The target, the copper chaperone PCu(A)C from Sphingomonadaceae: MGVAAMALASCSPPKELSVDGAWVRLGAVTGRPAAAYFTVHGGPTPATLISATTDVAIRSEMHETMDKGGMSTMTPLAKVEIPANTDVAFAPGGRHVMLFDMNSGIKPADRVTLTFAFADGTRIINNATVVAAGTPVGK

The starting design, a 63-residue minibinder: SEAEIERYQREMLARVEELAEQGKYKEALKFLEEEYKKQPDDYKKYIDLAFVFLQDLQMVMQQ

A model of the two together, with the target as the first chain:
């Protein structure tokens, strides 16, 4: 008889911290790093992304491309703040995760697992689609 | 010599960007491959960053 309580759940709950749209672009030259891209959707409270890793690469690092005074720089990001209710994108030309020494058996159209670790100990796991180097954005 | 590495990164990204703006993506890749073979190990991560930078430029500029 507890069915009536479920009607109250029809109110939209606050968005939960989540990640989607994950994909990995292979390096243009064999042995050079791949790059991971994705969007983090902030939940009801602020979060701090500490890392994005995968078991098919030796290590990963977060970086951001900046244009300062007409010169591009790539700055390491030890962490990325995720404000409450805010989307934070990792996209070509902006933030990315470098994936070093990715397993050479990974091919376009394969799926790989990305693990996103947050400062409070939260871990989110997504499958990312692998794309070839030179793939146009949105493919 | 952290200052030397930082200058190297800036010069490398500028060179790669110049070639990409001219549509010379294959030449930029070849330049980076030659740099990777030539440079000491502690410079190689910055060359890897330049590979990612070039590939991002190619994706963005071809839209």
């Amino acid at each position: 008889m507890g069915v009536a309580a479920m009607a109250l759940a029809s109110c939209s709950p606050p968005k939960e911290l989540s990640v989607d749209g994950a994909w990995v672009r292979l390096g243009a030259v064999t042995g050079r790093p791949a790059a991971a891209y994705f969007t983090v959707h902030g939940g009801p409270t602020p979060a701090t992304l500490i890392s994005a890793t995968t078991d098919v690469a030796i290590r990963s690092e977060m970086h951001e491309t900046m244009d300062k005074g007409g010169m591009s720089t790539m700055t390491p990001l030890a962490k990325v703040e995720i404000p409450a209710n805010t989307d934070v994108a990792f996209a070509p030309g902006g933030r990315h995760v470098m994936l070093f020494d990715m397993n050479s058996g990974i091919k376009p159209a394969d799926r790989v697992t990305l693990t996103f670790a947050f400062a409070d100990g939260t871990r989110i796991i997504n499958n990312a689609t692998v794309v070839a180097a030179g793939t146009p954005v949105g493919k | 010599s952290e200052a030397e590495i930082e200058r190297y990164q800036r010069e490398m990204l500028a060179r790669v960007e110049e070639l990409a703006e001219q549509g010379k993506y294959k030449e930029a890749l070849k330049f980076l491959e030659e740099e990777y073979k030539k440079q000491p190990d502690d410079y190689k991560k910055y060359i890897d960053l330049a590979f990612v930078f070039l590939q991002d430029l190619q994706m963005v500029m071809q839209q």

The site spans several target strands and their neighboring loops. The binder's third helix lies across target Met74, His96 and Met98, with acidic side chains reaching target Arg25 and Arg32, while the other two helices touch the edges. Every structure here, and every verdict on binding, comes from computation rather than measurement.

Round 1 makes two binder swaps, Leu13Phe and Leu49Met, and the modelled interaction gets stronger. Phe13 stays against target Thr73 and Met74, and Met49 against target His63, Met74 and Met98. A broad ring and a flexible chain may fit these surfaces better, though their effects can't be separated. Both enter the baseline, the running best on which each round builds.

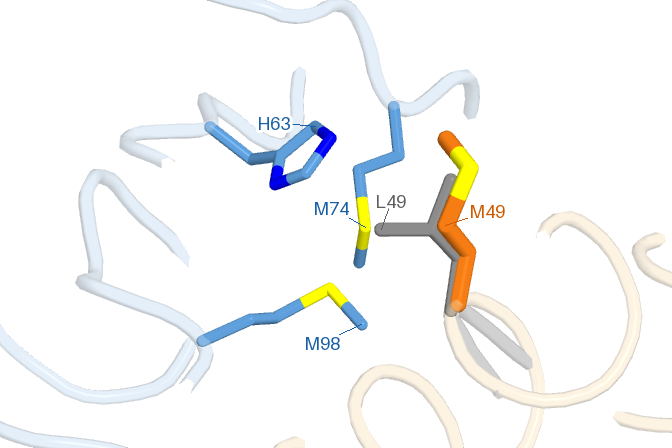
Leu49Met, with the old side chain gray, the new one orange, and target His63, Met74 and Met98 blue. Each close-up shows one of several predicted models, with close polar atoms joined by dashes; only those that persist from model to model count as bonds in the text.

Round 2 tries Val52Asp and Gln55Val, which weaken the modelled interaction. Asp52 gains a salt bridge to target Arg25, but burying a charge beside target Met98 may cost more than that repays. Val55 also loses glutamine's hydrogen bonds to the target backbone.

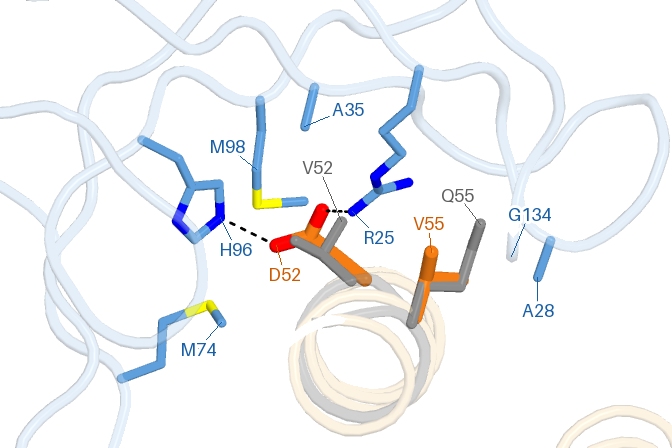
Val52Asp and Gln55Val near target Arg25, Ala28, His96 and Met98.

With Leu29Met, Asp56Asn and Gln63Met in round 3, predicted binding is far weaker. Asn56 hydrogen-bonds to target Arg25 and Tyr37 but, being neutral, gives up the salt bridge to that arginine, a plausible cause. Met29 adds contact with target Val29, while Met63 loses target Val137.

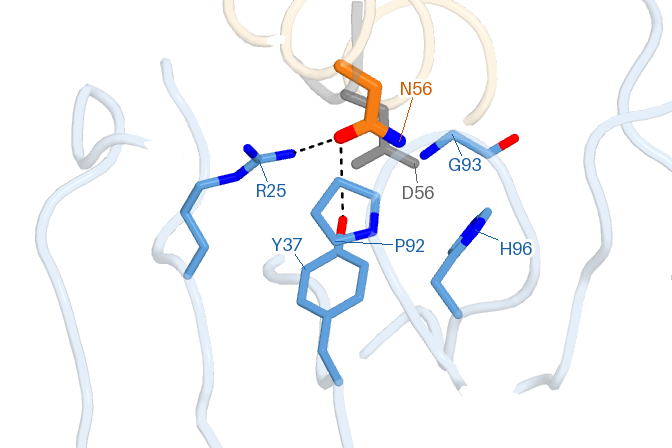
Asp56Asn beside target Arg25, Tyr37 and Pro92.

Round 4 brings Gln9His, Glu17Lys and Gln55Gly, and the modelled interaction strengthens. His9 rests on target Thr73 and hydrogen-bonds to the backbone of target Met74. Lys17 trades a hydrogen bond with target Ser72 for one to target Gly70 and a salt bridge to target Asp67. These gains may outweigh the side-chain contacts Gly55 sheds around target Ala28. All three swaps carry forward.

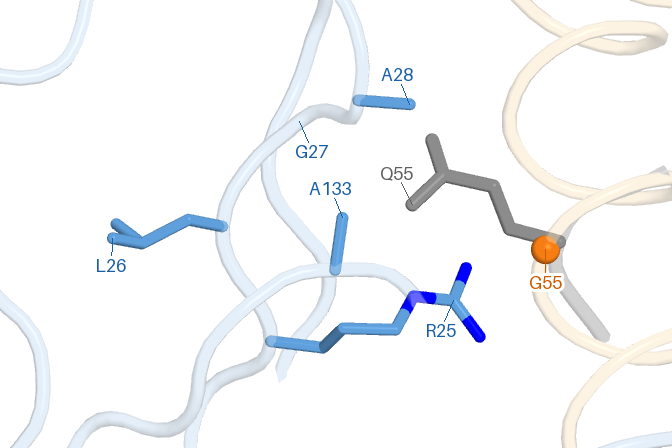
Gln55Gly alongside target Arg25, Leu26, Gly27 and Ala28.

Glu33Asp and Phe53Val, in round 5, give a weaker modelled interaction. Both side chains shrink: Asp33 scarcely reaches target Val29, and Val53 loses the ring's packing against target Thr65 and Ser72. Binder Lys17 also lets go of its partners.

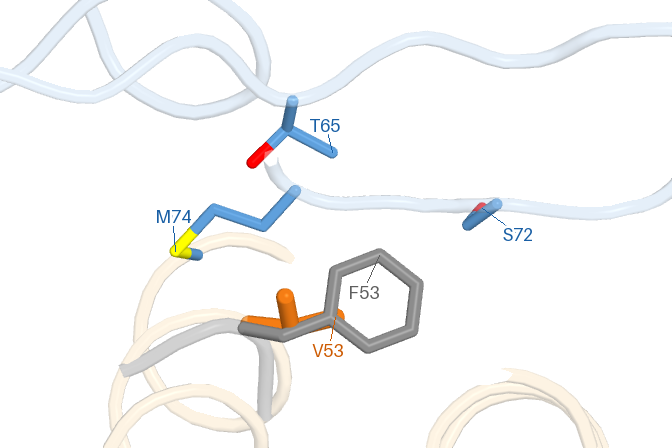
Phe53Val with target Thr65, Ser72 and Met74.

Round 6 combines Phe13Leu, Glu33Tyr and Asp48Glu, and predicted binding weakens sharply. Tyr33 still meets target Val29, and Glu48 still pairs with target Arg32. Leu13, however, loses target Ser72 and Met74, suggesting that the ring's breadth matters.

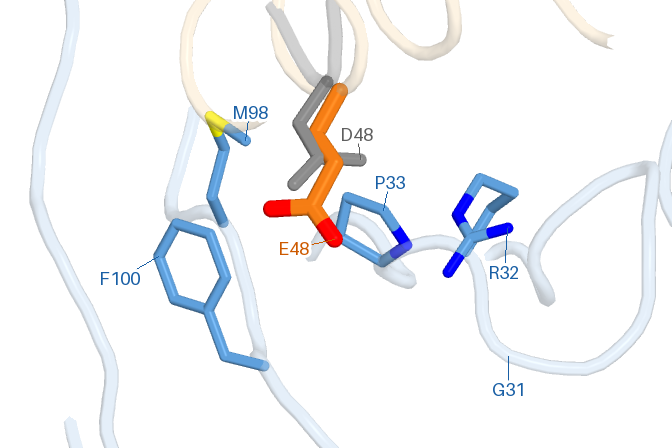
Asp48Glu near target Arg32, Pro33 and Phe100.

In round 7, Tyr36Trp, Asp56Ala and Val60Trp leave the modelled interaction weaker. Ala56 cannot make aspartate's polar links to target Arg25, Tyr37 and Gly93, and Trp36 drops a hydrogen bond to target Arg32. Trp60's new hydrogen bond to the backbone of target Pro92 apparently doesn't compensate.

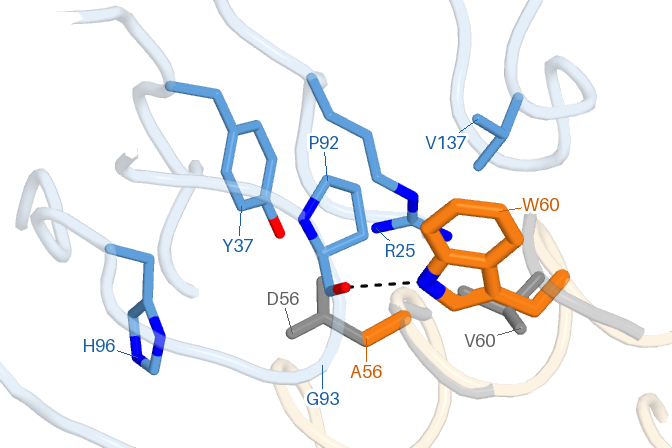
Asp56Ala and Val60Trp with target Arg25, Tyr37, Pro92 and Val137.

Round 8 tests Met49Gln and Val52Glu: the modelled interaction is much weaker. Gln49 keeps methionine's neighbors, and Glu52 gains polar links to target Arg25 and Tyr37. Yet both put polar groups against target Met74 and Met98, where shedding water is probably costly. Binder His9 loses its contacts too.

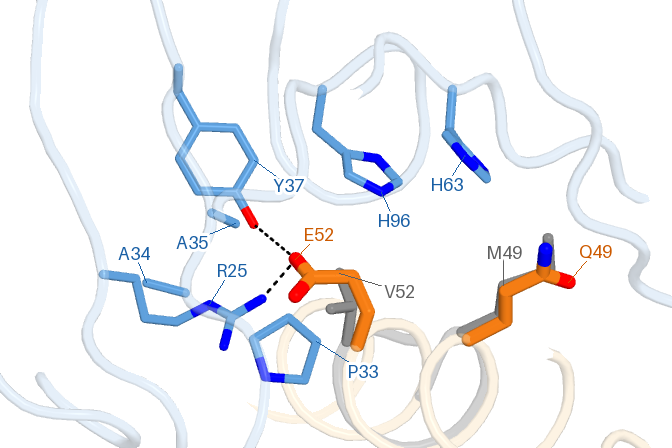
Val52Glu and Met49Gln among target Arg25, Tyr37, His63 and His96.

Met49Ile and Val52Ile follow in round 9, with far weaker predicted binding. Ile49 touches the same residues as before, and Ile52 adds target Pro33, Ala35 and Met74. These contacts don't explain the drop, though crowding might, since binder Lys17 loses its salt bridge and binder Phe53 leaves target Thr65.

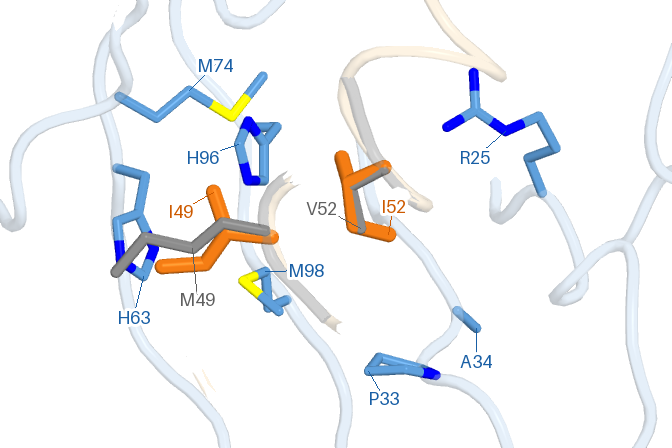
Val52Ile and Met49Ile among target Pro33, His63, Met74 and Met98.

Round 10 introduces Leu29Tyr, Tyr36Lys and Val60Tyr, and the modelled interaction gets weaker. Lys36 puts a positive charge near target Arg32, which loses its salt bridge to binder Asp48, so repulsion is a likely factor. Tyr29 stays on target Ala28, and Tyr60 adds a hydrogen bond to target Pro92.

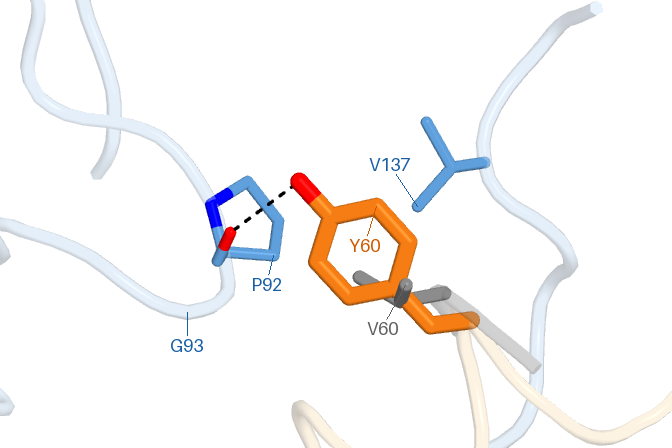
Val60Tyr beside target Pro92, Gly93 and Val137.

Arg10Lys, Phe51Asn and Asp56Pro make round 11's modelled interaction far weaker. The binder can't be placed reliably, so there are no new contacts to read. Proline may disrupt the third helix while removing its link to target Arg25, and Asn51 lacks the ring that covered target Val29 and Arg32.

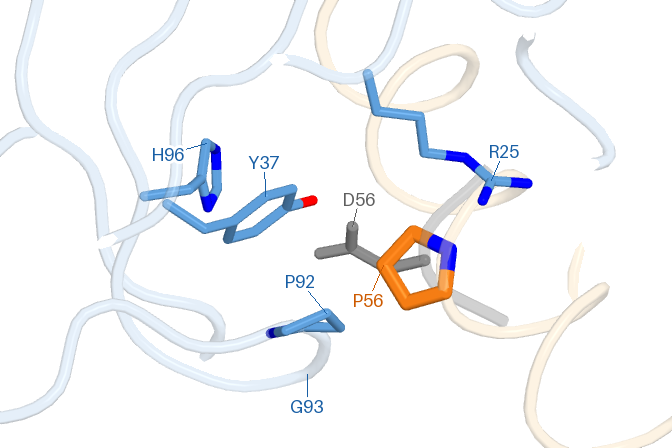
Asp56Pro with target Arg25, Tyr37 and Gly93.

After Glu33Gly, Asp48Leu and Met59Leu in round 12, predicted binding is about unchanged. Gly33 leaves target Val29, Leu48 exchanges the salt bridge with target Arg32 for packing against target Phe100, and Leu59 adds target Pro92 and Gly134. Gains and losses may cancel, and the baseline stays put.

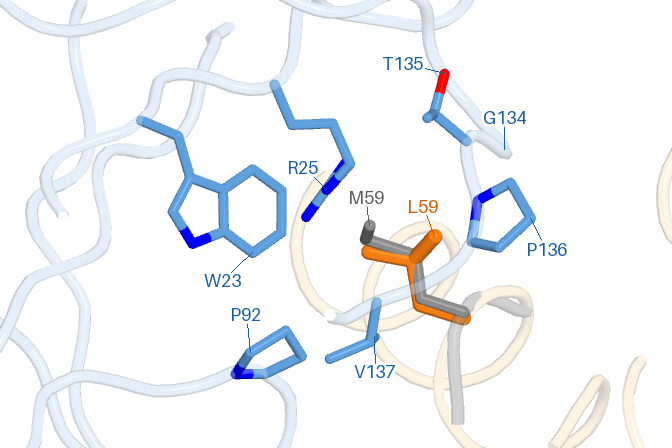
Met59Leu near target Trp23, Arg25, Pro92 and Thr135.

Round 13 makes Phe13Trp, Glu33Asn and Phe51Tyr, and the modelled interaction weakens greatly. Trp13 keeps phenylalanine's partners, but binder His9 loses its hydrogen bond to target Met74, perhaps displaced by the larger ring. Asn33 and Tyr51 both draw back from target Val29.

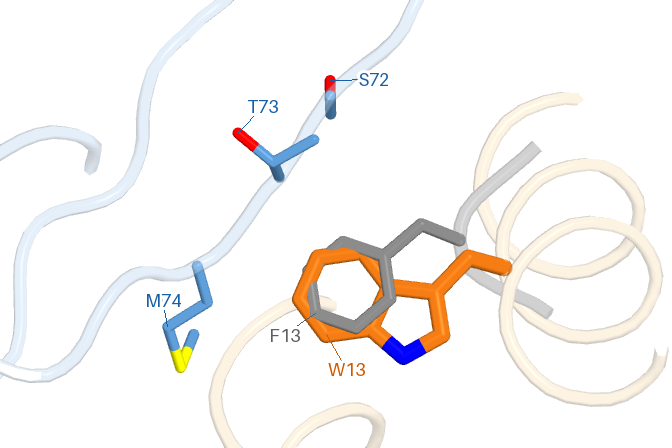
Phe13Trp against target Ser72, Thr73 and Met74.

Pairing Phe13Trp with Asp56Glu in round 14 yields much weaker predicted binding. Binder His9 again comes loose. Glu56 keeps the negative charge and hydrogen-bonds to target His96, but misses the salt bridge to target Arg25, suggesting that length matters as well as charge.

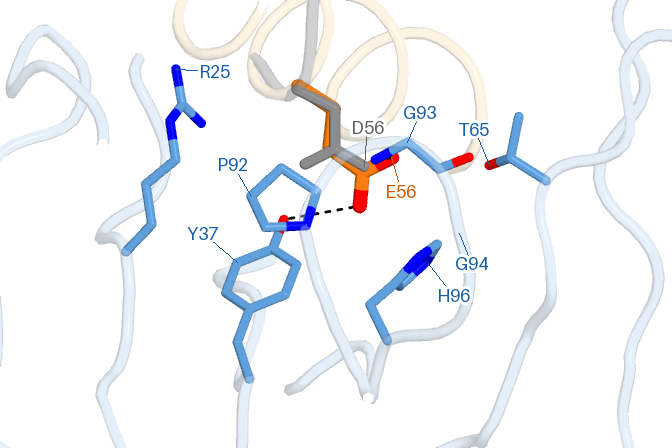
Asp56Glu among target Arg25, Tyr37, Gly93 and His96.

Round 15 tries Phe13Ile and Asp48Ser, and the modelled interaction is far weaker. Ile13 loses target Thr73 and Met74, while Ser48 cannot form the salt bridge to target Arg32. Since round 12 tolerated losing that bridge, the missing ring is the likelier cause.

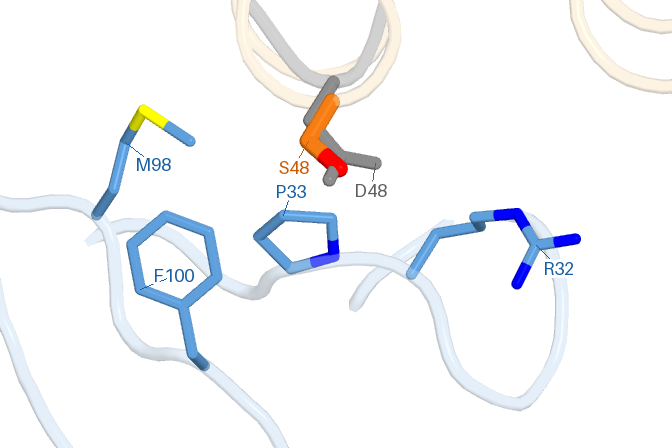
Asp48Ser beside target Arg32, Pro33 and Phe100.

Round 16 combines Met12Leu, Gln58Glu and Met59His, and the modelled interaction gets stronger. Where Gln58 only grazed target Gly134, Glu58 settles against it and hydrogen-bonds to the side chain and backbone of target Thr135. Binder Tyr25, Lys26 and Leu29 also reach that threonine, so securing this loop may explain the gain. His59 keeps target Trp23 and trades target Arg25 and Thr135 for Pro92, while position 12 still makes no lasting contact. All three swaps are kept.

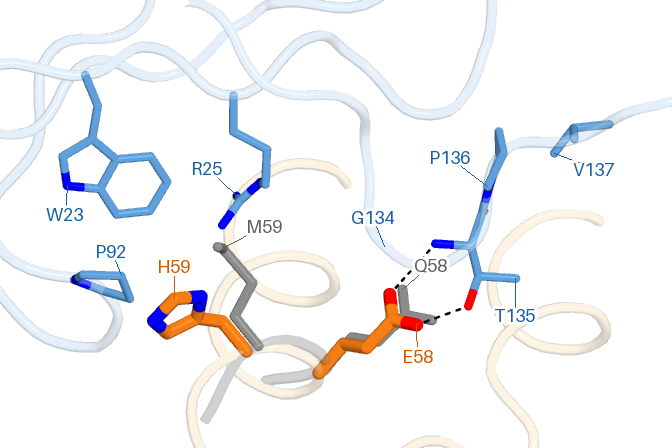
Met59His and Gln58Glu with target Trp23, Pro92, Gly134 and Thr135.

The best design carries the swaps from rounds 1, 4 and 16, with a confidently modelled interface and far stronger predicted binding than the start: SEAEIERYHRELFARVKELAEQGKYKEALKFLEEEYKKQPDDYKKYIDMAFVFLGDLEHVMQQ

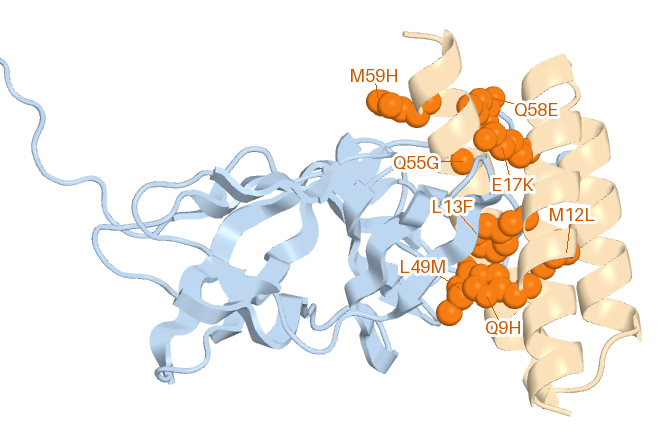
The final complex, with the target pale blue, the binder pale orange, and side chains that differ from the start as orange spheres.

So what does this target want? Swaps always came in groups, so each position's role is an inference. At the center, the predictions favor nonpolar binder side chains: flexible Met49, compact Val52 and aromatic Phe53. Beside them, they favor a short acid, Asp56, to meet target Arg25 and Tyr37. Along the target stretch from Asp67 to Met74, they favor binder His9, Phe13 and Lys17. Binder Tyr36 and Phe51 supply rings against target Arg32, and binder Glu58 supplies hydrogen bonds to target Thr135.

The predictions disfavor designs with a charge or extra bulk at binder position 52, a positive charge at 36, or any tested replacement for Phe13 or Asp56. They also caution against chasing extra contacts, since a new salt bridge can accompany a weaker modelled interaction when its charge sits against a nonpolar patch.